# Mutating a nanobody against a molybdopterin synthase sulfur carrier subunit

The target is the molybdopterin synthase sulfur carrier subunit from Verrucomicrobiae.

Target sequence: MTVRVLFFSLLQDVTGETEIEVNLQSDVADLGNLLEQVFQRFPDLREWESKLLLSVDCEYADRETPLSDGCEIALMPPVQGG

Starting nanobody, numbered sequentially along the chain: QVQLVESGGGLVQPGGSLRLSCAASGFTFRPILFNWYRQVPGQGLEWVTSIGREGHAKYADSVKGRFTVSRDNPKSTVSLQMNSLKPEDTGVYYCMAYVLSRPPTEHWGQGTQVTVSS

Folding the sequences together gives this model.
């Protein structure tokens, strides 16, 4: 399956991209599977893993959220208190 | 251009309630993920809550059970119902939107003051 990943705010600076296309070799994947491929491509993002806000097709999502072919994932840096 | 305008702030006693509103305009046909942040005096911005297009919400631990976010897509508004307010909730509350455009953008409102004091 093929999905599109959007980077917001400072994540654009970390990756050098505003968006990428990712081809997942499996037709069954979740957001966690996608994130591992993204982190392999952009290792500097891995330090953000626990802090990222994630969405799938403009709905707040978790690592367990199943993906569909052609969906849009957004990675957003949260400003967390303390 | 996307504009966000917050309203509903004010002065309230501890234990009281306020309902904030965020009116969004200037976006067309693009999904938007909404957030509320607050600026506590002398501290950085603190994330309060997020809500997606279908109304799925997440909350900071400090506000769970007291705050409820909702969104009215036909009216392009987001609301934050704040109950059982504490002095620690005092701050400027900002509505923020992630717009899934190309390139992706974020937009902030001007903020609305919430003061919880006796």
């Amino acid at each position: 399956m093929t999905v599109r990943v959007l980077f917001f705010s400072l994540l654009q600076d970390v990756t050098g991209e505003t968006e990428i296309e990712v081809n997942l070799q499996s037709d069954v994947a979740d957001l966690g599977n996608l994130l591992e491929q993204v982190f392999q491509r952009f290792p500097d993002l891995r330090e953000w893993e626990s802090k990222l806000l994630l969405s799938v097709d403009c709905e707040y999502a978790d690592r367990e959220t199943p993906l569909s072919d052609g969906c849009e994932i957004a990675l957003m840096p949260p400003v967390q208190g303390g | 251009q996307v504009q966000l305008v917050e309203s509903g702030g004010g002065l309230v006693q501890p234990g009281g309630s306020l309902r904030l509103s965020c009116a969004a305009s200037g976006f067309t046909f693009r999904p938007i993920l909404f957030n509320w942040y607050r600026q506590v005096p002398g501290q950085g911005l603190e994330w309060v809550t997020s809500i997606g297009r279908e109304g799925h919400a997440k909350y900071a631990d400090s506000v769970k059970g007291r705050f409820t976010v909702s969104r009215d897509n036909p009216k392009s508004t987001v609301s934050l119902q704040m109950n059982s307010l504490k002095p620690e909730d005092t701050g400027v509350y900002y509505c923020m939107a992630y717009v899934l455009s190309r390139p992706p953008t974020e937009h902030w409102g001007q903020g609305t003051q919430v003061t919880v004091s006796s």

All structures and binding outcomes described here were computed, and none was measured.

## Design 1: P104E

P104, in the binder's CDR3, lay against target F8 and made a backbone hydrogen bond to target Q12. With glutamate there, the design ranked worse than the starting nanobody, which remained the incumbent. The variant could not be placed reliably on the target. Proline restrains a loop and offers a nonpolar face, and a flexible carboxylate probably served poorly on both counts.

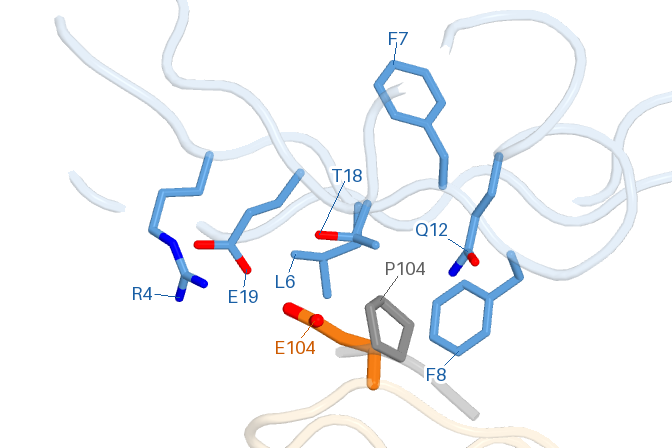
P104E near target F8, Q12 and T18, with the old side chain in gray, the new one in orange and target residues in blue. Each close-up shows one of several predicted models, with close polar atoms joined by dashes; the description keeps to bonds found in a majority of the models.

## Design 2: S50A

S50, in the binder's CDR2, had no consistent contact with the target. Alanine left the ranking essentially unchanged and was not kept. A50 met target Y60, while binder E54 stopped resting against target E59. The serine hydroxyl appeared dispensable.

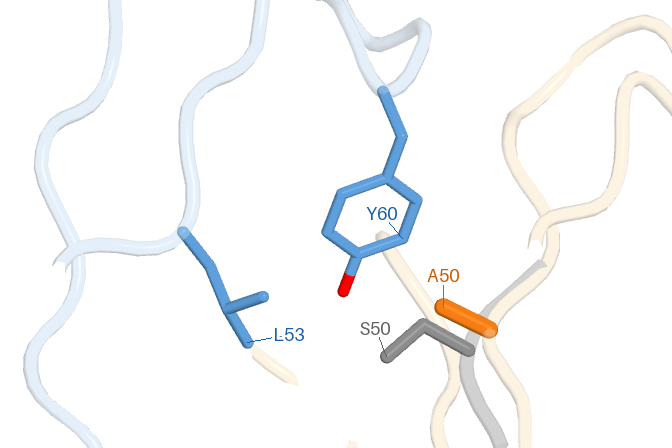
S50A with target L53 and Y60.

## Design 3: S50R

The same serine, still without a regular partner, was replaced by arginine. This was computed to be strongly unfavorable, and no dependable binding mode emerged. Since alanine had been tolerated, arginine's length or positive charge was the likelier problem than the missing hydroxyl.

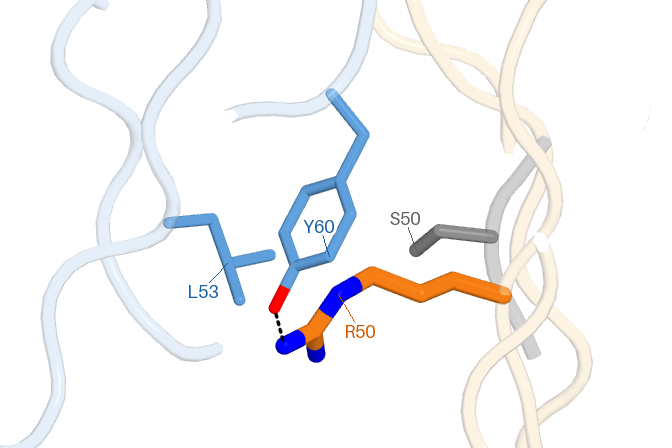
S50R beside target L53 and Y60.

## Design 4: P104A

Alanine replaced the binder proline that contacted target F8 and Q12. The result was a poorer predicted binder. A104 still reached F8, but the hydrogen bond to Q12 disappeared, as did the contact between binder P103 and target T18. With an uncharged replacement also falling short, the proline ring itself seemed to matter, perhaps by holding this stretch of CDR3 in shape.

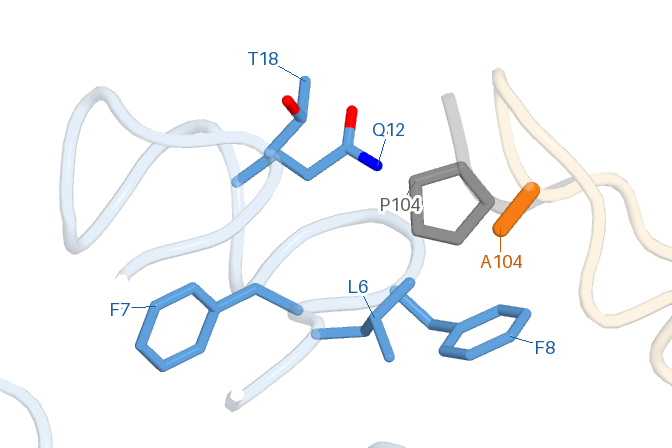
P104A among target L6, F7, F8, Q12 and T18.

## Design 5: L33A/V99I/P104V

Binder L33, in CDR1, leaned on target M76. In CDR3, V99 only grazed target F8, and P104 engaged F8 and Q12. The triple mutant ranked far worse than the incumbent and had no well-defined position on the target. Losing the proline fitted the earlier results, but shortening L33 or enlarging V99 could also have contributed.

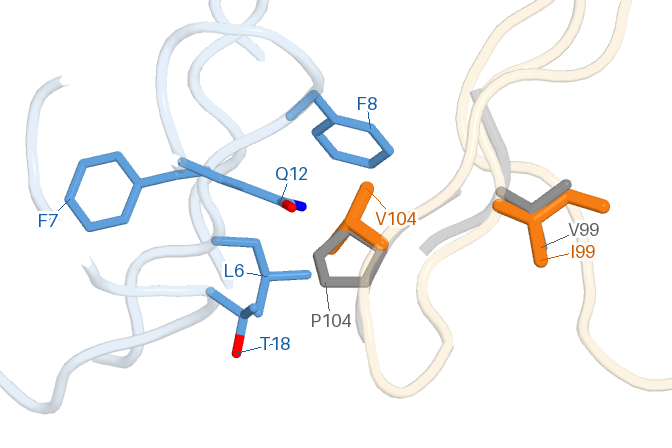
P104V and V99I near target F8 and Q12, with the variant superimposed on the earlier design's pose.

## Design 6: P31R

P31, in the binder's CDR1, sat against target C58. Arginine made a better predicted binder, and this design became the incumbent. R31 formed a salt bridge with E72 on a target strand, and binder R102 settled against target E19. The long, positive side chain probably helped by reaching a carboxylate that proline could not use.

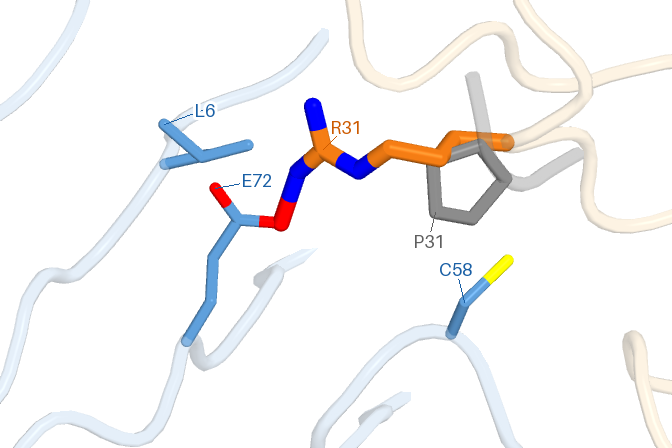
P31R with target L6, C58 and E72.

## Design 7: E54G

Binder E54, in CDR2, made a backbone hydrogen bond to target E59. Removing its side chain was computed to be about neutral, so the P31R design stayed. G54 kept the hydrogen bond, although salt bridges from binder K58 to target D62 and from binder R102 to target E72 were lost. The glutamate side chain apparently contributed little on balance.

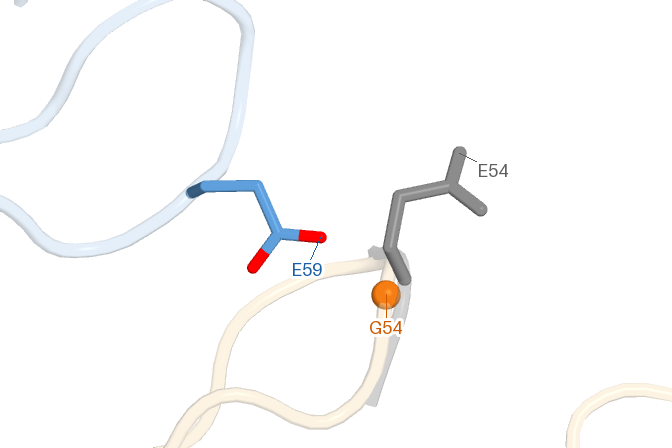
E54G next to target E59.

## Design 8: F34W/Y98F/P103K

Binder F34, in CDR1, brushed target Y60. In CDR3, Y98 lay against target F8 and M76 and hydrogen-bonded to the backbone of target P77, while P103 rested on target T18. Together the mutations ranked worse and were dropped.

W34 came no closer to engaging Y60. F98 kept the nonpolar contacts and added target L53, but had no hydroxyl for P77, and K103 found no lasting partner. Binder K58 also let go of target Y60 and D62. Any of these losses might have mattered, and the design did not separate them.

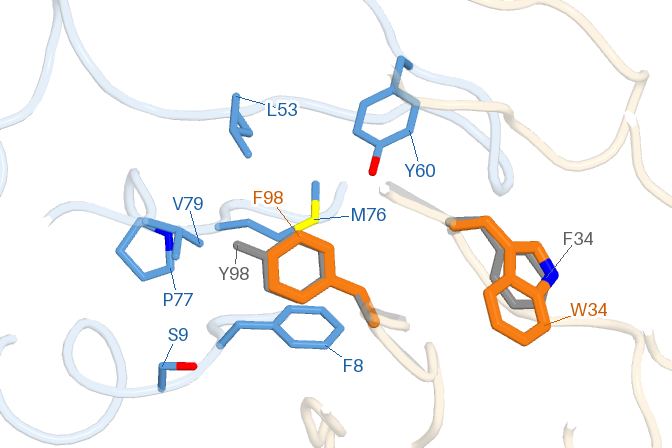
Y98F and F34W with target F8, L53, Y60, M76 and P77.

## Design 9: F34M/R53P/Y98F

Here F34, at the fringe of target Y60, and Y98, on target F8, M76 and P77, changed along with binder R53. That CDR2 arginine lay on target C58, paired with it backbone to backbone, and made a backbone hydrogen bond to target E59. The combination was a much poorer predicted binder.

P53 touched C58 and E59 without those hydrogen bonds, M34 had no stable contact, and F98 again lacked the bond to P77. The bridge from binder R31 to target E72 went too. Proline has no amide hydrogen to donate, which made it a plausible, though untested, cause of the disruption.

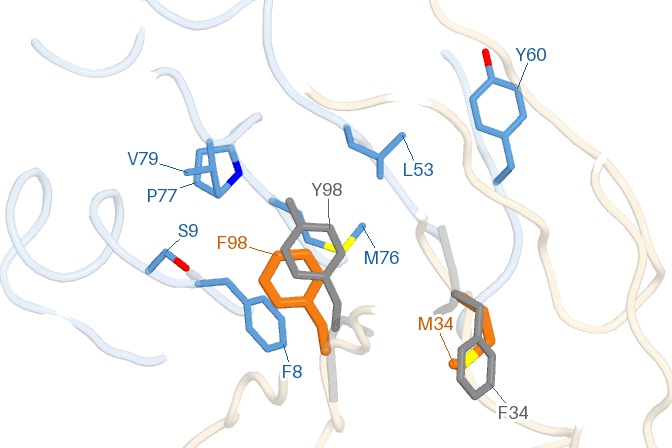
Y98F and F34M near target F8, Y60, M76 and P77.

## Design 10: I32V

I32, in the binder's CDR1, made only glancing contact with target C58. Valine ranked about level with the incumbent and was not adopted. V32 was just as peripheral, so a methylene group probably mattered little here. Binder K58 lost target Y60 and binder Y98 lost its bond to target P77, without an evident cost.

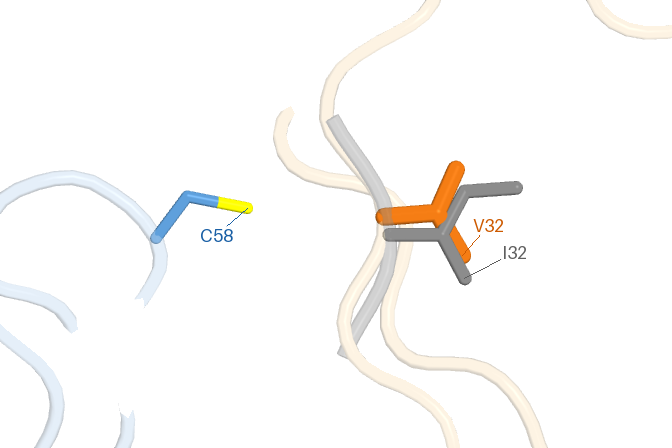
I32V beside target C58.

## Design 11: S50D

In the incumbent carrying R31, binder S50 lay against target Y60. Aspartate was computed to be favorable, and P31R/S50D became the incumbent.

D50 stayed on Y60, binder F34 gained a backbone hydrogen bond to it, and binder Y98 reached target L53. Meanwhile binder K58 lost target Y60 and D62, and binder R102 lost target E72. The contacts gave no clear explanation. Taken with alanine and arginine, the result suggested that position 50 suited a short side chain, preferably an acidic one.

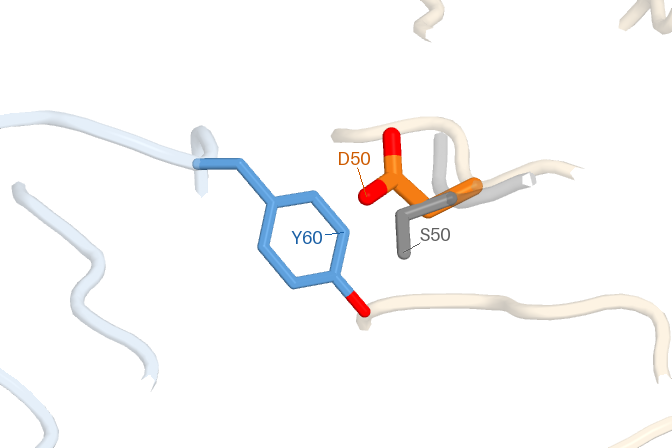
S50D with target Y60.

## Design 12: L33M/G52K/P104A

Binder L33 now touched target S55, C58, E59, Y60 and M76. G52, in CDR2, skimmed the target's C58–Y60 loop, and P104 covered target L6, F7 and F8 while bonding to Q12. This design ranked far worse, with no trustworthy model of the complex. P104A had already been unfavorable alone and probably contributed, but the effects of M33 and K52 could not be told apart.

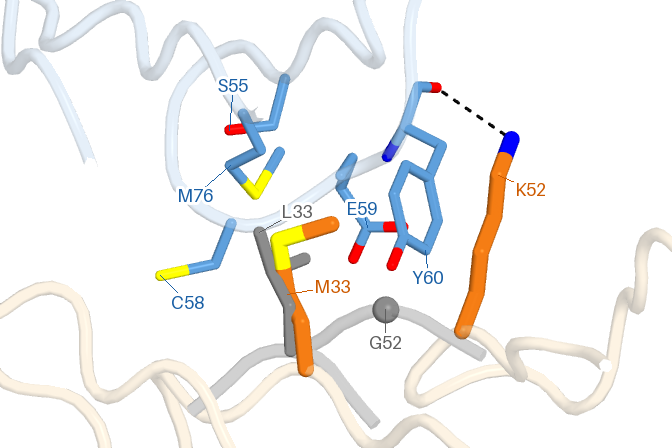
L33M and G52K around target S55, C58, E59, Y60 and M76.

## Design 13: G52I/L100Y/R102K

Binder G52 had little contact with target C58, E59 and Y60. In CDR3, L100 lay on target L6, F8 and C58, and R102 formed a salt bridge with target E19 while sitting near the like charge of target R4. The triple mutant was a better predicted binder and took over as the incumbent.

I52 nestled against C58, E59 and Y60, with a backbone hydrogen bond to Y60, and binder D50 gained one as well. Y100 contacted F8, C58 and target A74, and hydrogen-bonded to target S55. K102 remained near R4 but lost the bridge to E19. Binder L33 exchanged S55 and C58 for target L53. Fuller packing at 52 and a ring with a polar tip at 100 were plausible benefits, although no mutation was tested alone.

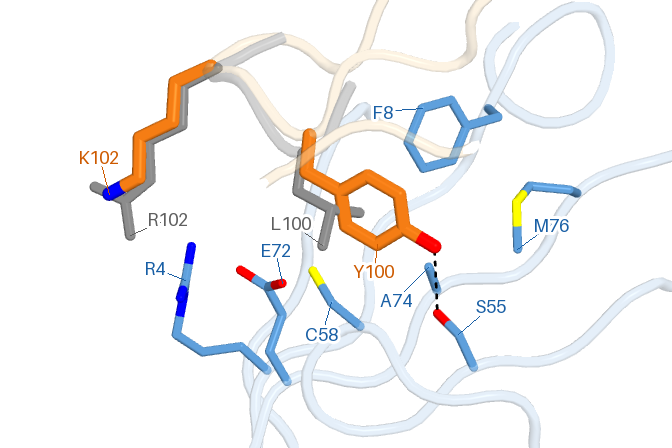
L100Y and R102K with target R4, F8, S55, C58 and A74.

## Design 14: R53G

In the new incumbent, binder R53 lay along target E59 and formed a salt bridge with it. Glycine was computed to be highly unfavorable. G53 hardly reached the target loop, and target Y60 lost both its contact with binder L33 and its hydrogen bond with binder I52. The arginine probably anchored CDR2 on this loop, consistent with the poor showing of the design containing R53P.

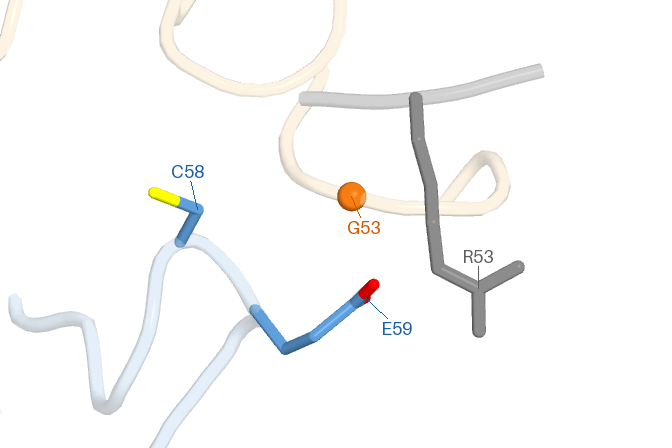
R53G beside target C58 and E59.

## Design 15: E54D

Binder E54 by now had no persistent target contact. Shortening it to aspartate gave a far poorer predicted binder. D54 sat close to the like charge of target E59, and target Y60 lost binder L33 and its backbone hydrogen bonds with binder I51 and I52. Glycine had been tolerated in an earlier background, so the likely trouble was a carboxylate held too near E59, rather than the loss of anything glutamate supplied.

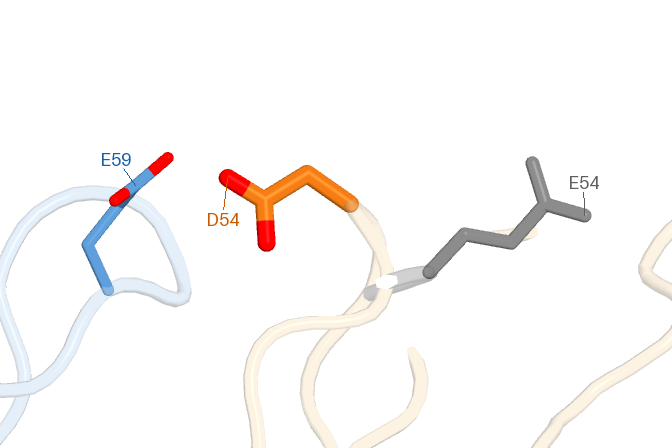
E54D near target E59, with the old binder superimposed on the new pose.

## Design 16: Y98K

Binder Y98 still rested on target F8 and M76 and bonded to the backbone of target P77. With lysine, the design ranked worse. K98 kept the contacts with F8 and M76 but not the hydrogen bond. Binder L33 lost target L53, while binder H56 picked up target E59. A flexible, charged chain probably suited this nonpolar patch less well than a ring. The hydrogen bond alone was an uncertain explanation, since design 10 had lost it without penalty.

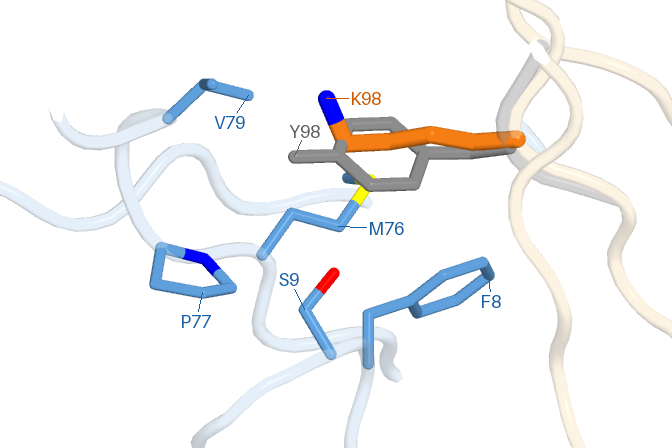
Y98K with target F8, M76 and P77.

## Design 17: R53G/E54D/T105S

This design changed binder R53, the partner of target E59, along with E54, which had no regular contact, and T105 in CDR3, which just brushed target F8. It was computed to be very unfavorable. G53 lost the salt bridge, D54 approached E59, and binder L33, I51 and I52 again lost their interactions with target Y60. S105 stayed marginal. Either CDR2 mutation had been very costly alone, so little could be inferred about T105S.

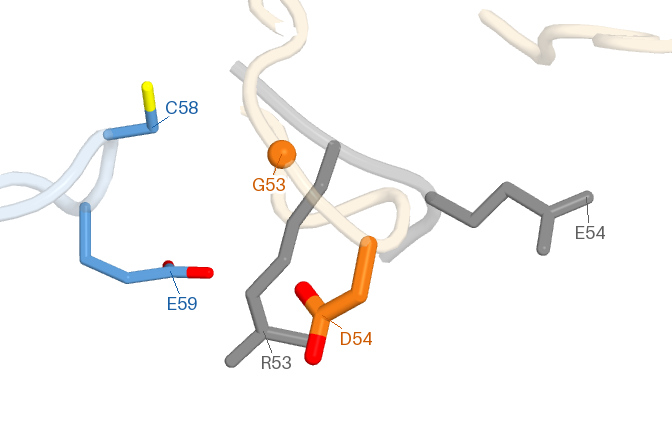
R53G and E54D beside target C58 and E59.

## The final design: P31R/S50D/G52I/L100Y/R102K

Design 13 was the best overall. It ranked far better than the starting nanobody, and its interface was predicted with confidence.

Final sequence: QVQLVESGGGLVQPGGSLRLSCAASGFTFRRILFNWYRQVPGQGLEWVTDIIREGHAKYADSVKGRFTVSRDNPKSTVSLQMNSLKPEDTGVYYCMAYVYSKPPTEHWGQGTQVTVSS

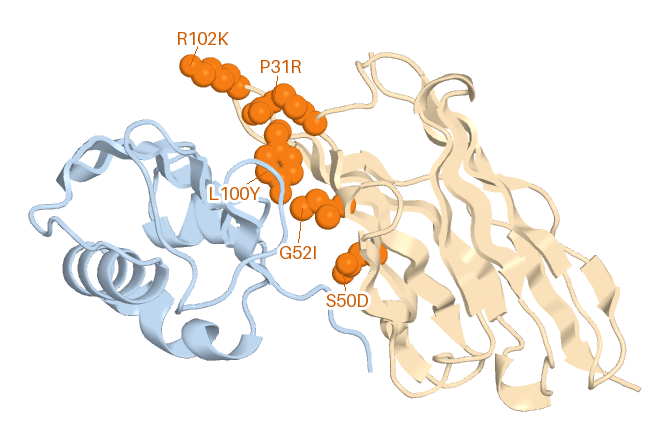
The whole final complex, with the target in pale blue, the binder in pale orange and side chains that differ from the start as orange spheres.

## What this target wants from a binder

The predictions favored a firm hold on the target's C58–Y60 loop. Binder positions 50 to 52 supplied backbone hydrogen bonds to Y60, with a short acidic side chain preferred at 50. Isoleucine packed well at 52, though it was only tested in combination. Arginine was favored at 53 to pair with target E59, and at 31 to reach target E72.

The largely nonpolar surface around target L6, F8, L53, A74 and M76 was covered by binder L33, Y98, Y100 and P104. The models favored proline at 104 and tyrosine over lysine at 98, while the support for L33 and Y100 came from contacts and combined mutations. Binder framework residues Y37 and W108 rested on target V79, and L45 paired with the backbone of target G81.

The predictions argued against replacing P104, stripping the side chain from R53, or placing arginine at 50, aspartate at 54 or lysine at 98. S50A, E54G and I32V made little difference in the backgrounds where they were tried.